Design review of a nanobody against Oscillatoriales thioredoxin

Target, thioredoxin from Oscillatoriales: MTANPIDLTTESFKSEVIESTDPVLVDFFAPWCGPCRVMNPLVATIAQDYAGVLKVAKLNVDDAPAIASQYKITAIPSLLVFRNGEVIEHLPGLISQAKLKERLQSLGLAPTALV

Starting nanobody, numbered sequentially rather than by an antibody scheme: QVQLQESGGGLVQAGGSLRLSCAASGGTDLIGSMAWFRQAPGKAREFAAGITIGLGRIDYEDSVKGRFTISRDNAKNTMYLQMNSLKPEDTAVYYCAASSGVYLSGKLRSDYIDYWGKGTQVTVSS

This is the structural model for those sequences.
């Protein structure tokens, strides 16, 4: 099964992130942002590797500035991890796949996709 | 990896001008923002001026506004700092800095800097 990051809107943020029964990793980005594009393959890999235990989503800050302001997103890319509607991790800037998996493991999250 | 190379420092009399350059290489698509920080003797390294890549958003520390001008040549991946009306209190090591984050608001914080240059000395004599 292929899992892809969910494209969020201002209107879907509450149901997809805040009310989610799974933890949610949200990538705050913009299409014009070079480092954000560098992060795209990592975010896609995490969505596949953690399918069923971590929802992975993307939010274009140009389309949802009120949400970006609410969560104090002052730089992009930024990864936020939500659990039970609250932010439990905030990772500004680029991060390696290995480092992100370490941070997820420290939050009690492990990949599901491997044999 | 990203490398930052400063040039243009030196000794100048008060009221004079200098232009600093910072050339970025080695994976410049990883850079979202660039800045100049400075460290005066006995003081912490502090933000002086910054510019975001793409948006071109520019910020200055209050003590340099109107005297310093930051700019960037996107084709050359080079940032400049034109420093006019220099004062003895501008004496410091000036560091080129880069962050993978594109800053949407606020000033670049030193703890969010991913890449540092080696620094270039600026000395302003009375």
């Amino acid at each position: 099964m292929t899992a892809n990051p969910i494209d969020l809107t201002t209107e879907s943020f509450k149901s997809e992130v805040i009310e989610s029964t799974d933890p949610v990793l949200v990538d705050f980005f913009a299409p014009w942002c070079g480092p954000c594009r560098v992060m795209n393959p990592l975010v896609a890999t995490i969505a596949q590797d953690y399918a069923g235990v971590l929802k992975v989503a993307k939010l274009n800050v140009d389309d949802a500035p009120a949400i970006a302001s609410q969560y104090k997103i002052t730089a992009i890319p930024s990864l936020l991890v939500f659990r039970n509607g609250e932010v439990i991790e905030h990772l500004p800037g680029l991060i390696s796949q290995a480092k992100l998996k370490e941070r997820l493991q420290s939050l009690g999250l492990a990949p599901t996709a491997l044999v | 990896q990203v490398q930052l190379q400063e040039s243009g420092g030196g000794l100048v009399q008060a009221g004079g001008s200098l232009r600093l350059s910072c050339a970025a290489s080695g994976g410049t698509d990883l850079i979202g923002s660039m800045a100049w920080f400075r460290q005066a003797p006995g003081k912490a390294r502090e933000f002086a001026a910054g510019i975001t890549i793409g948006l071109g958003r520019i910020d200055y520390e209050d003590s340099v506004k109107g005297r310093f001008t930051i700019s960037r040549d996107n084709a050359k991946n080079t940032m400049y700092l034109q420093m006019n009306s220099l004062k003895p209190e501008d004496t410091a090591v000036y560091y080129c800095a880069a962050s993978s984050g594109v800053y949407l608001s606020g000033k670049l914080r030193s703890d969010y800097i991913d890449y540092w240059g080696k620094g270039t000395q600026v000395t302003v004599s009375s």

Every structure here was modeled, and every verdict on binding is a prediction drawn from the modeled interface, not a measurement.

1. Val102Met, in CDR3, weakened predicted binding, and the starting design remained the parent. The valine lay against target Trp32 and shared a backbone hydrogen bond with target Ile76. The mutant could not be placed on the target with confidence, so its contacts are unknown, though a long, flexible side chain may have fitted poorly where a compact one had been.

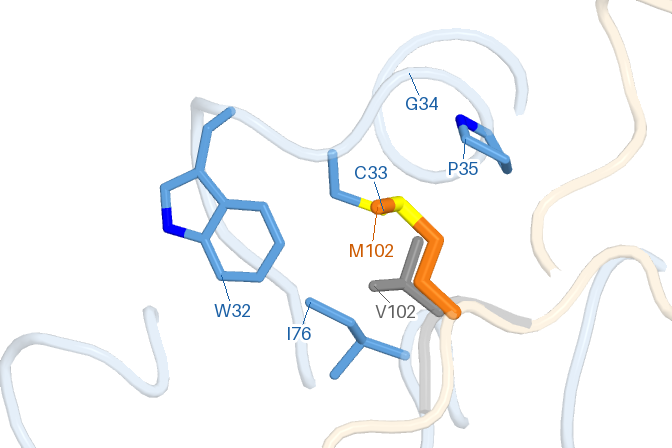
Val102Met with target Trp32, Cys33, Gly34, Pro35 and Ile76, showing the old side chain in gray, the new one in orange and target residues in blue. Each close-up shows one of several predicted models, with close polar atoms joined by dashes; a bond that most other predictions lack is treated as absent in the text.

2. Tyr112Asp, in CDR3, was favored by the calculation and carried forward. The tyrosine had only grazed target Pro92, and the aspartate made no lasting contact with the target. Exchanging a large aromatic ring for a small acid could have altered the electrostatics or the set of the loop, but the contacts did not explain the gain.

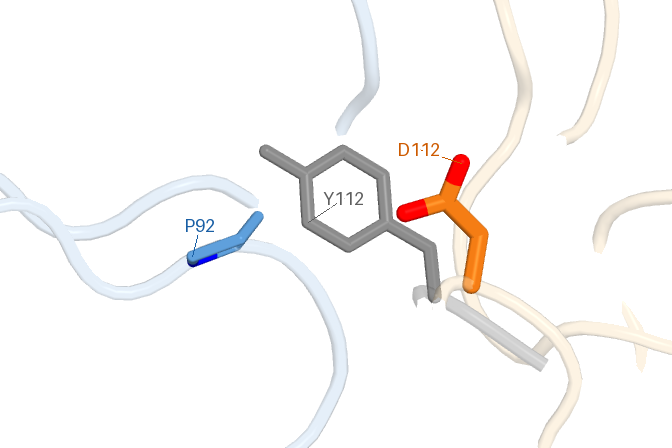
Tyr112Asp, shown with target Pro92.

3. Ser105Gly, in CDR3, lowered predicted affinity and was dropped. The serine's backbone formed a hydrogen bond with that of target Thr74, whereas the glycine only brushed this residue. Glycine has the same backbone groups, so the loss was probably indirect, perhaps because removing the side chain loosened the loop.

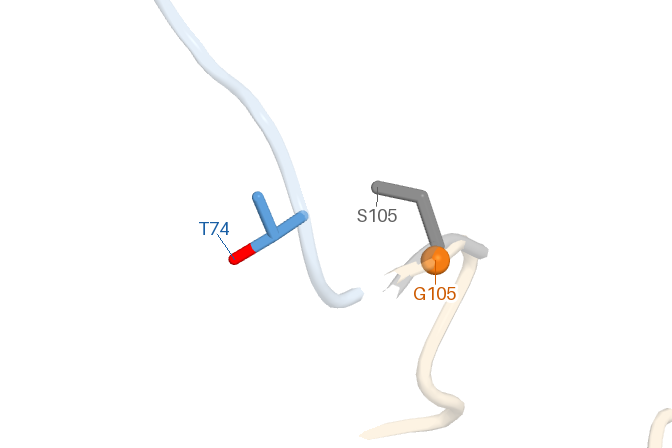
Ser105Gly beside target Thr74.

4. Gly101Met, in CDR3, outperformed the parent in silico and replaced it. The glycine had made only slight contact with target Ile76, while the methionine settled against target Ala75, Pro92 and Gly93. These loop residues offer a largely nonpolar surface, and a flexible hydrophobic side chain probably helped by covering what glycine had left bare.

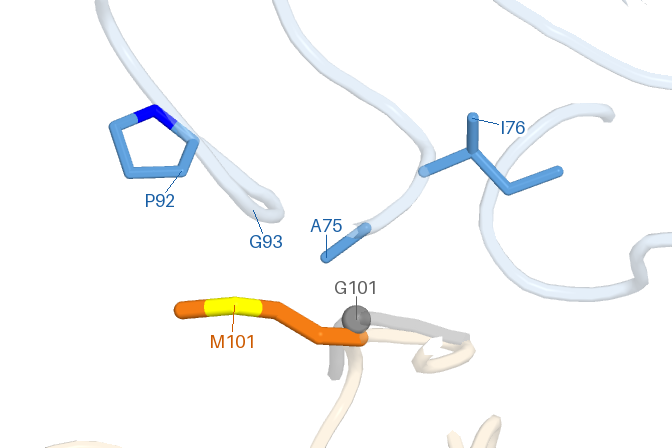
Gly101Met with target Ala75, Ile76, Pro92 and Gly93.

5. Val102Tyr had a large negative predicted effect, so valine stayed. In this parent, the CDR3 valine nestled against target Trp32, Cys33 and Ile76. Tyrosine kept the first two contacts and the backbone hydrogen bond to Ile76, but no longer packed against that residue. The ring was probably too bulky for a site that suited a short, branched side chain.

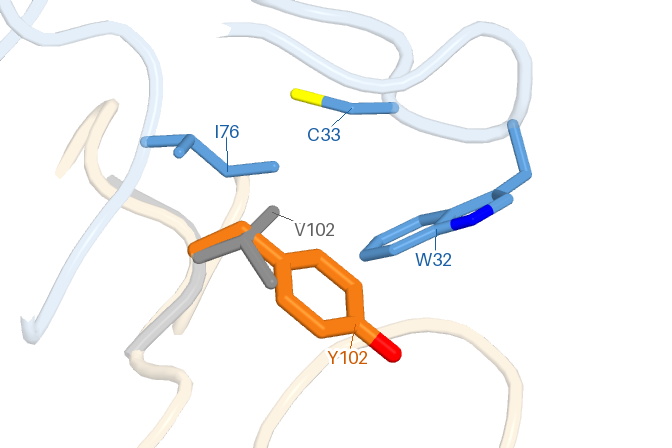
Val102Tyr with target Trp32, Cys33 and Ile76.

6. Leu30Trp, in CDR1, left predicted binding about the same and was not adopted. The leucine, which had also reached target Leu94 in the starting design, by now rested only on Val38 in a target helix. Tryptophan spanned both residues, but the wider hydrophobic contact brought no clear advantage.

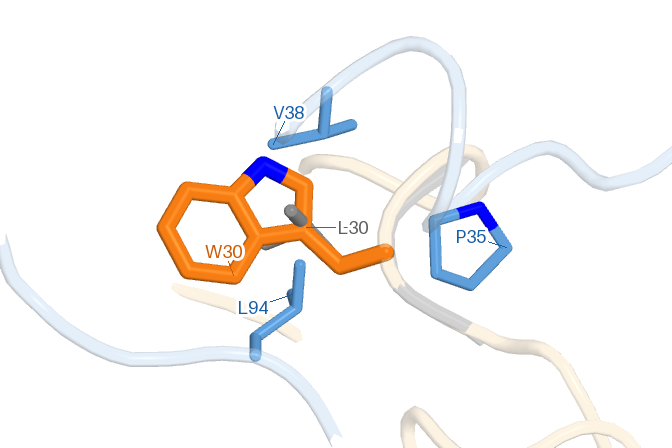
Leu30Trp with target Pro35, Val38 and Leu94.

7. Leu30Phe was neither favored nor disfavored by the calculation, and the parent kept leucine. Like tryptophan, phenylalanine added target Leu94 to the existing contact with target Val38. The agreement between two different rings suggested that this CDR1 position had room for larger hydrophobic residues, but that leucine already served as well.

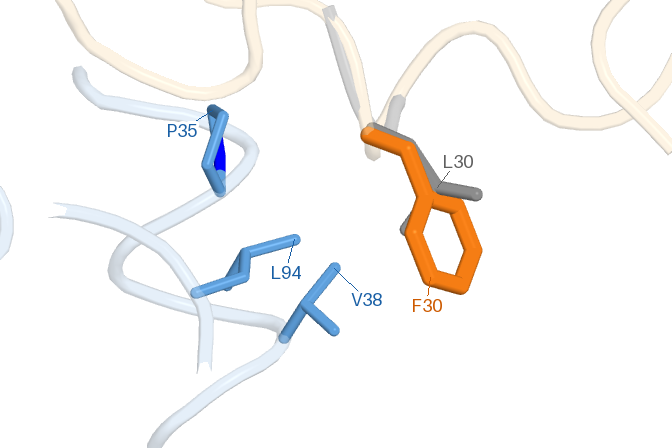
Leu30Phe with target Pro35, Val38 and Leu94.

8. With Asp29Leu, in CDR1, predicted affinity hardly moved, and the aspartate was retained. Both residues only skimmed Gly34, Pro35 and Val38 on the target helix. The position seemed too peripheral for the exchange of a charge for a hydrophobic group to matter.

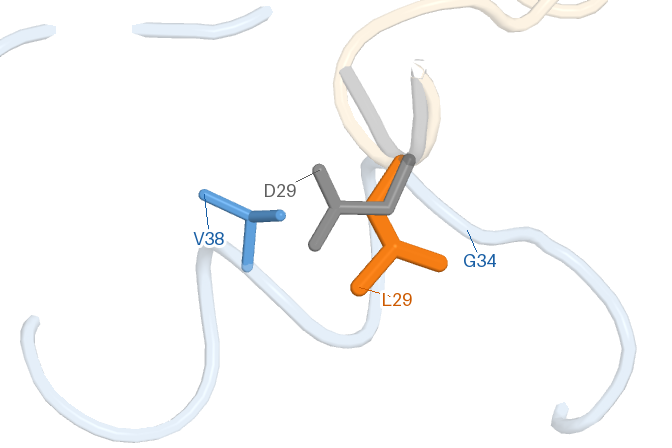
Asp29Leu near target Gly34 and Val38.

9. Gly32Ser, in CDR1, was strongly disfavored by the calculation and was discarded. The glycine made a glancing contact with target Pro35, and the mutant gave no reliable model of the complex. There may have been no room for even a small side chain, or the loop may have needed a backbone shape that glycine adopts more easily. The contacts could not distinguish these explanations.

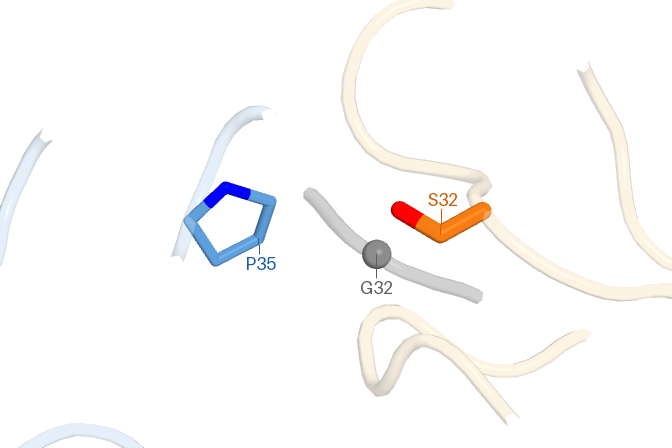
Gly32Ser beside target Pro35.

10. Ser100Asn, in CDR3, raised predicted affinity, and this mutant became the parent. The serine lay against target Leu94 and hydrogen-bonded to its backbone. Asparagine kept the packing without the hydrogen bond, while the neighboring binder residue Met101 gained a contact with target Ile76. A small adjustment of the loop may have seated the methionine well enough to outweigh the lost bond.

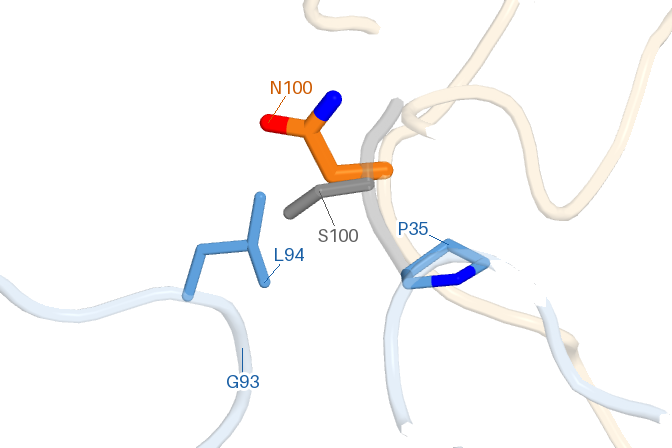
Ser100Asn with target Pro35, Gly93 and Leu94.

11. Tyr103His, in CDR3, underperformed the parent in silico and was not kept. Both rings rested on target Ala75, but in the mutant, binder Val102 lost its packing against target Ile76. The smaller, more polar histidine may have supported the loop less well, with the cost appearing at the adjacent position.

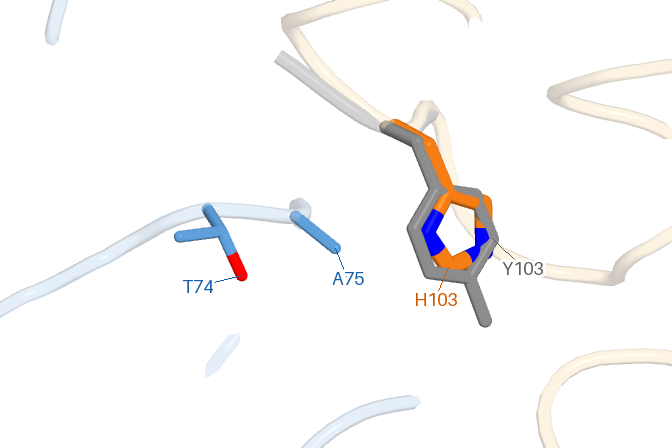
Tyr103His with target Thr74 and Ala75.

12. The predicted effect of Tyr103Phe was neutral, and tyrosine stayed. Phenylalanine covered target Ala75 as tyrosine had. Taken with the histidine result, this suggested that the six-membered aromatic ring was the useful part of this CDR3 residue and that its hydroxyl was dispensable.

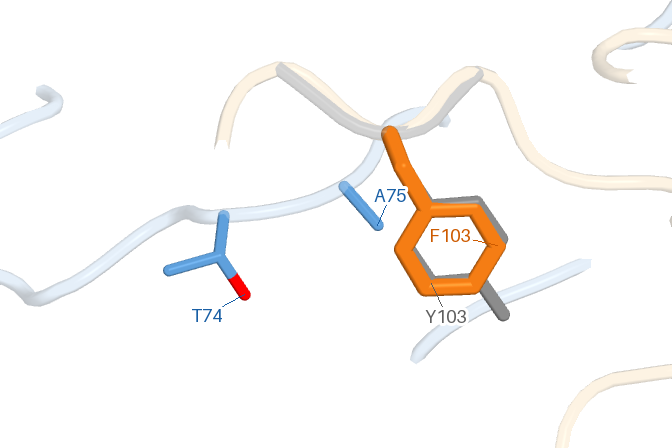
Tyr103Phe with target Thr74 and Ala75.

13. Val102Met, now in a parent carrying Ser100Asn+Gly101Met+Tyr112Asp, made predicted binding much weaker and was again discarded. The methionine preserved the contacts with target Trp32 and Cys33 and the backbone hydrogen bond with target Ile76. However, both it and binder Met101 ceased to pack against Ile76. As with tyrosine, a side chain larger than valine appeared to keep this part of CDR3 from seating closely.

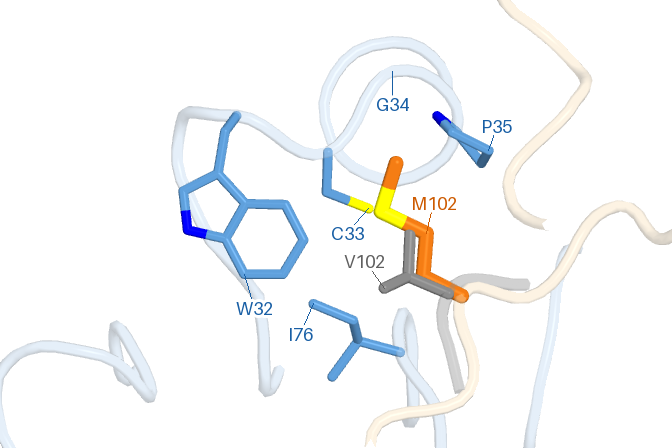
Val102Met with target Trp32, Cys33, Gly34, Pro35 and Ile76.

14. With Gly54Gln, in CDR2, predicted affinity fell, so the glycine was kept. Neither residue made more than a faint contact with target Trp32, but binder Val102 lost its packing against target Ile76 in the mutant. The added side chain may have nudged the nanobody out of position without supplying a useful contact of its own.

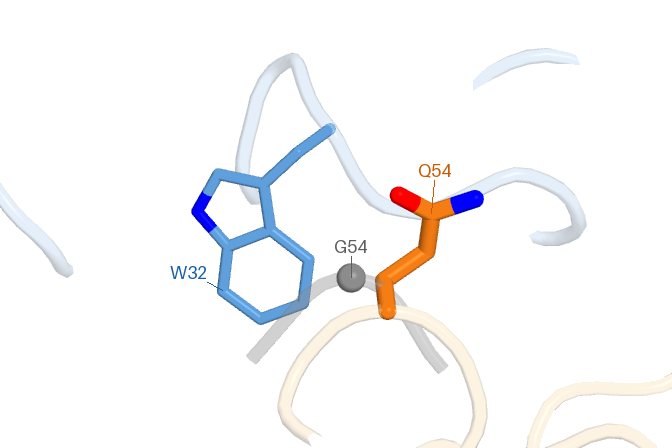
Gly54Gln near target Trp32.

15. Ser110Ala, in CDR3, made no appreciable difference to predicted binding and was not carried forward. Neither serine nor alanine engaged the target consistently, so removing the hydroxyl presumably took nothing from the interface.

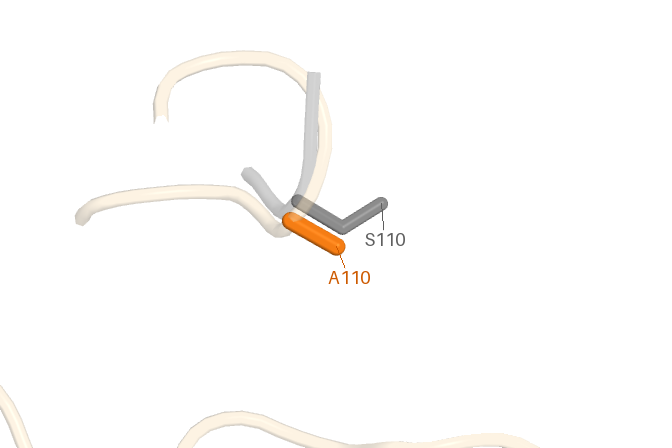
Ser110Ala, with no target residue close enough to be drawn.

16. Leu55Gln, in CDR2, roughly matched the parent in silico, and leucine remained. Both side chains leaned on target Trp32. Glutamine can lay its methylene groups and flat amide against an aromatic ring, which may be why a polar residue could stand in for a hydrophobic one here.

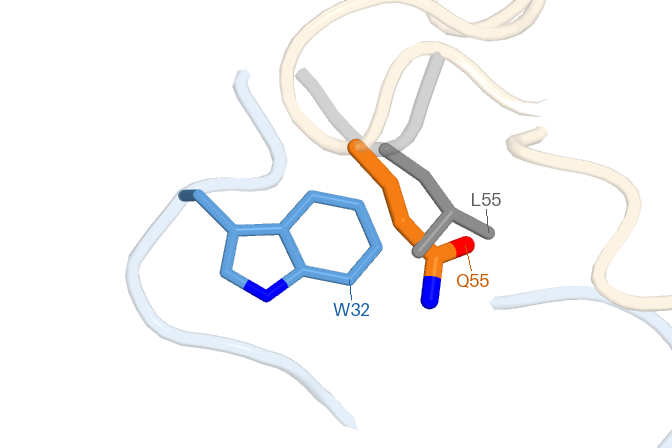
Leu55Gln beside target Trp32.

17. Ser105Arg, in CDR3, left predicted affinity essentially level, and the parent was unchanged. By this stage the serine made only a light contact with target Thr74, without its earlier backbone hydrogen bond. Arginine packed against that threonine, but the cost of ordering a long, charged side chain may have offset any benefit. Its tolerance fitted the idea that glycine's flexibility had been the problem at this position.

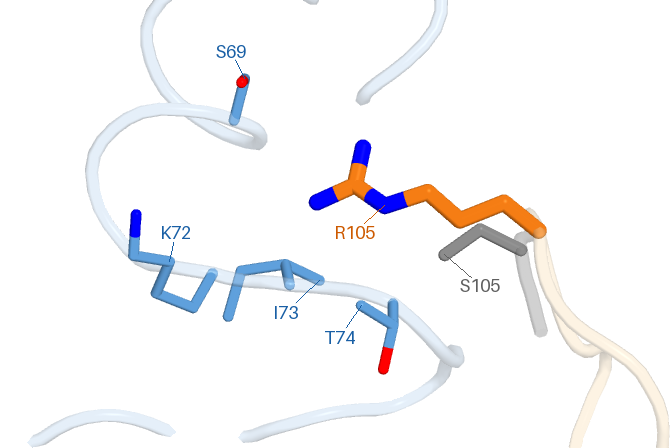
Ser105Arg with target Ser69, Lys72, Ile73 and Thr74.

The best design overall was Ser100Asn+Gly101Met+Tyr112Asp, with all three mutations in CDR3. Its predicted binding was much stronger than that of the starting nanobody, and its interface was modeled with confidence.

Final sequence: QVQLQESGGGLVQAGGSLRLSCAASGGTDLIGSMAWFRQAPGKAREFAAGITIGLGRIDYEDSVKGRFTISRDNAKNTMYLQMNSLKPEDTAVYYCAASNMVYLSGKLRSDDIDYWGKGTQVTVSS

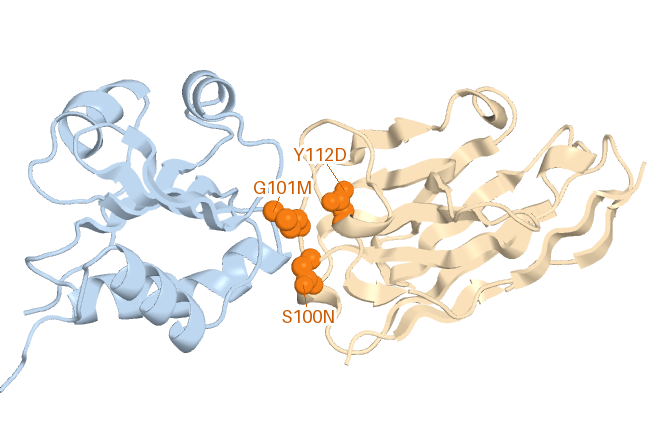
The whole final complex, with the target in pale blue, the binder in pale orange and the side chains of Ser100Asn+Gly101Met+Tyr112Asp as orange spheres.

The predictions favored a binder that laid CDR3 positions 100 to 104 across a largely nonpolar target surface, secured by backbone hydrogen bonds from binder Val102 to target Ile76 and from binder Leu104 to target Thr74. At binder position 102, compact valine was preferred for the site formed by target Trp32, Cys33 and Ile76. At 101, a long hydrophobic methionine was preferred to glycine and covered target Ala75, Ile76, Pro92 and Gly93. Asparagine was favored over serine at 100, against target Leu94, and either tyrosine or phenylalanine suited 103, over target Ala75. Binder Leu104 also packed against target Thr74 and Ile76, but was never varied.

Outside this stretch, the calculation preferred aspartate to tyrosine at binder position 112, for reasons that remained unclear. It accepted leucine or an aromatic residue at 30, against target Val38, and leucine or glutamine at 55, against target Trp32. Extra contacts from binder positions 30 and 105 brought no predicted gain.

The predictions argued most strongly against enlarging binder Val102 or adding a side chain at binder Gly32, and also against glutamine at 54, histidine at 103 and glycine at 105. The recurring warning sign was lost packing on target Ile76: whenever a modeled mutant gave up that contact, predicted binding weakened, even with the backbone hydrogen bond intact.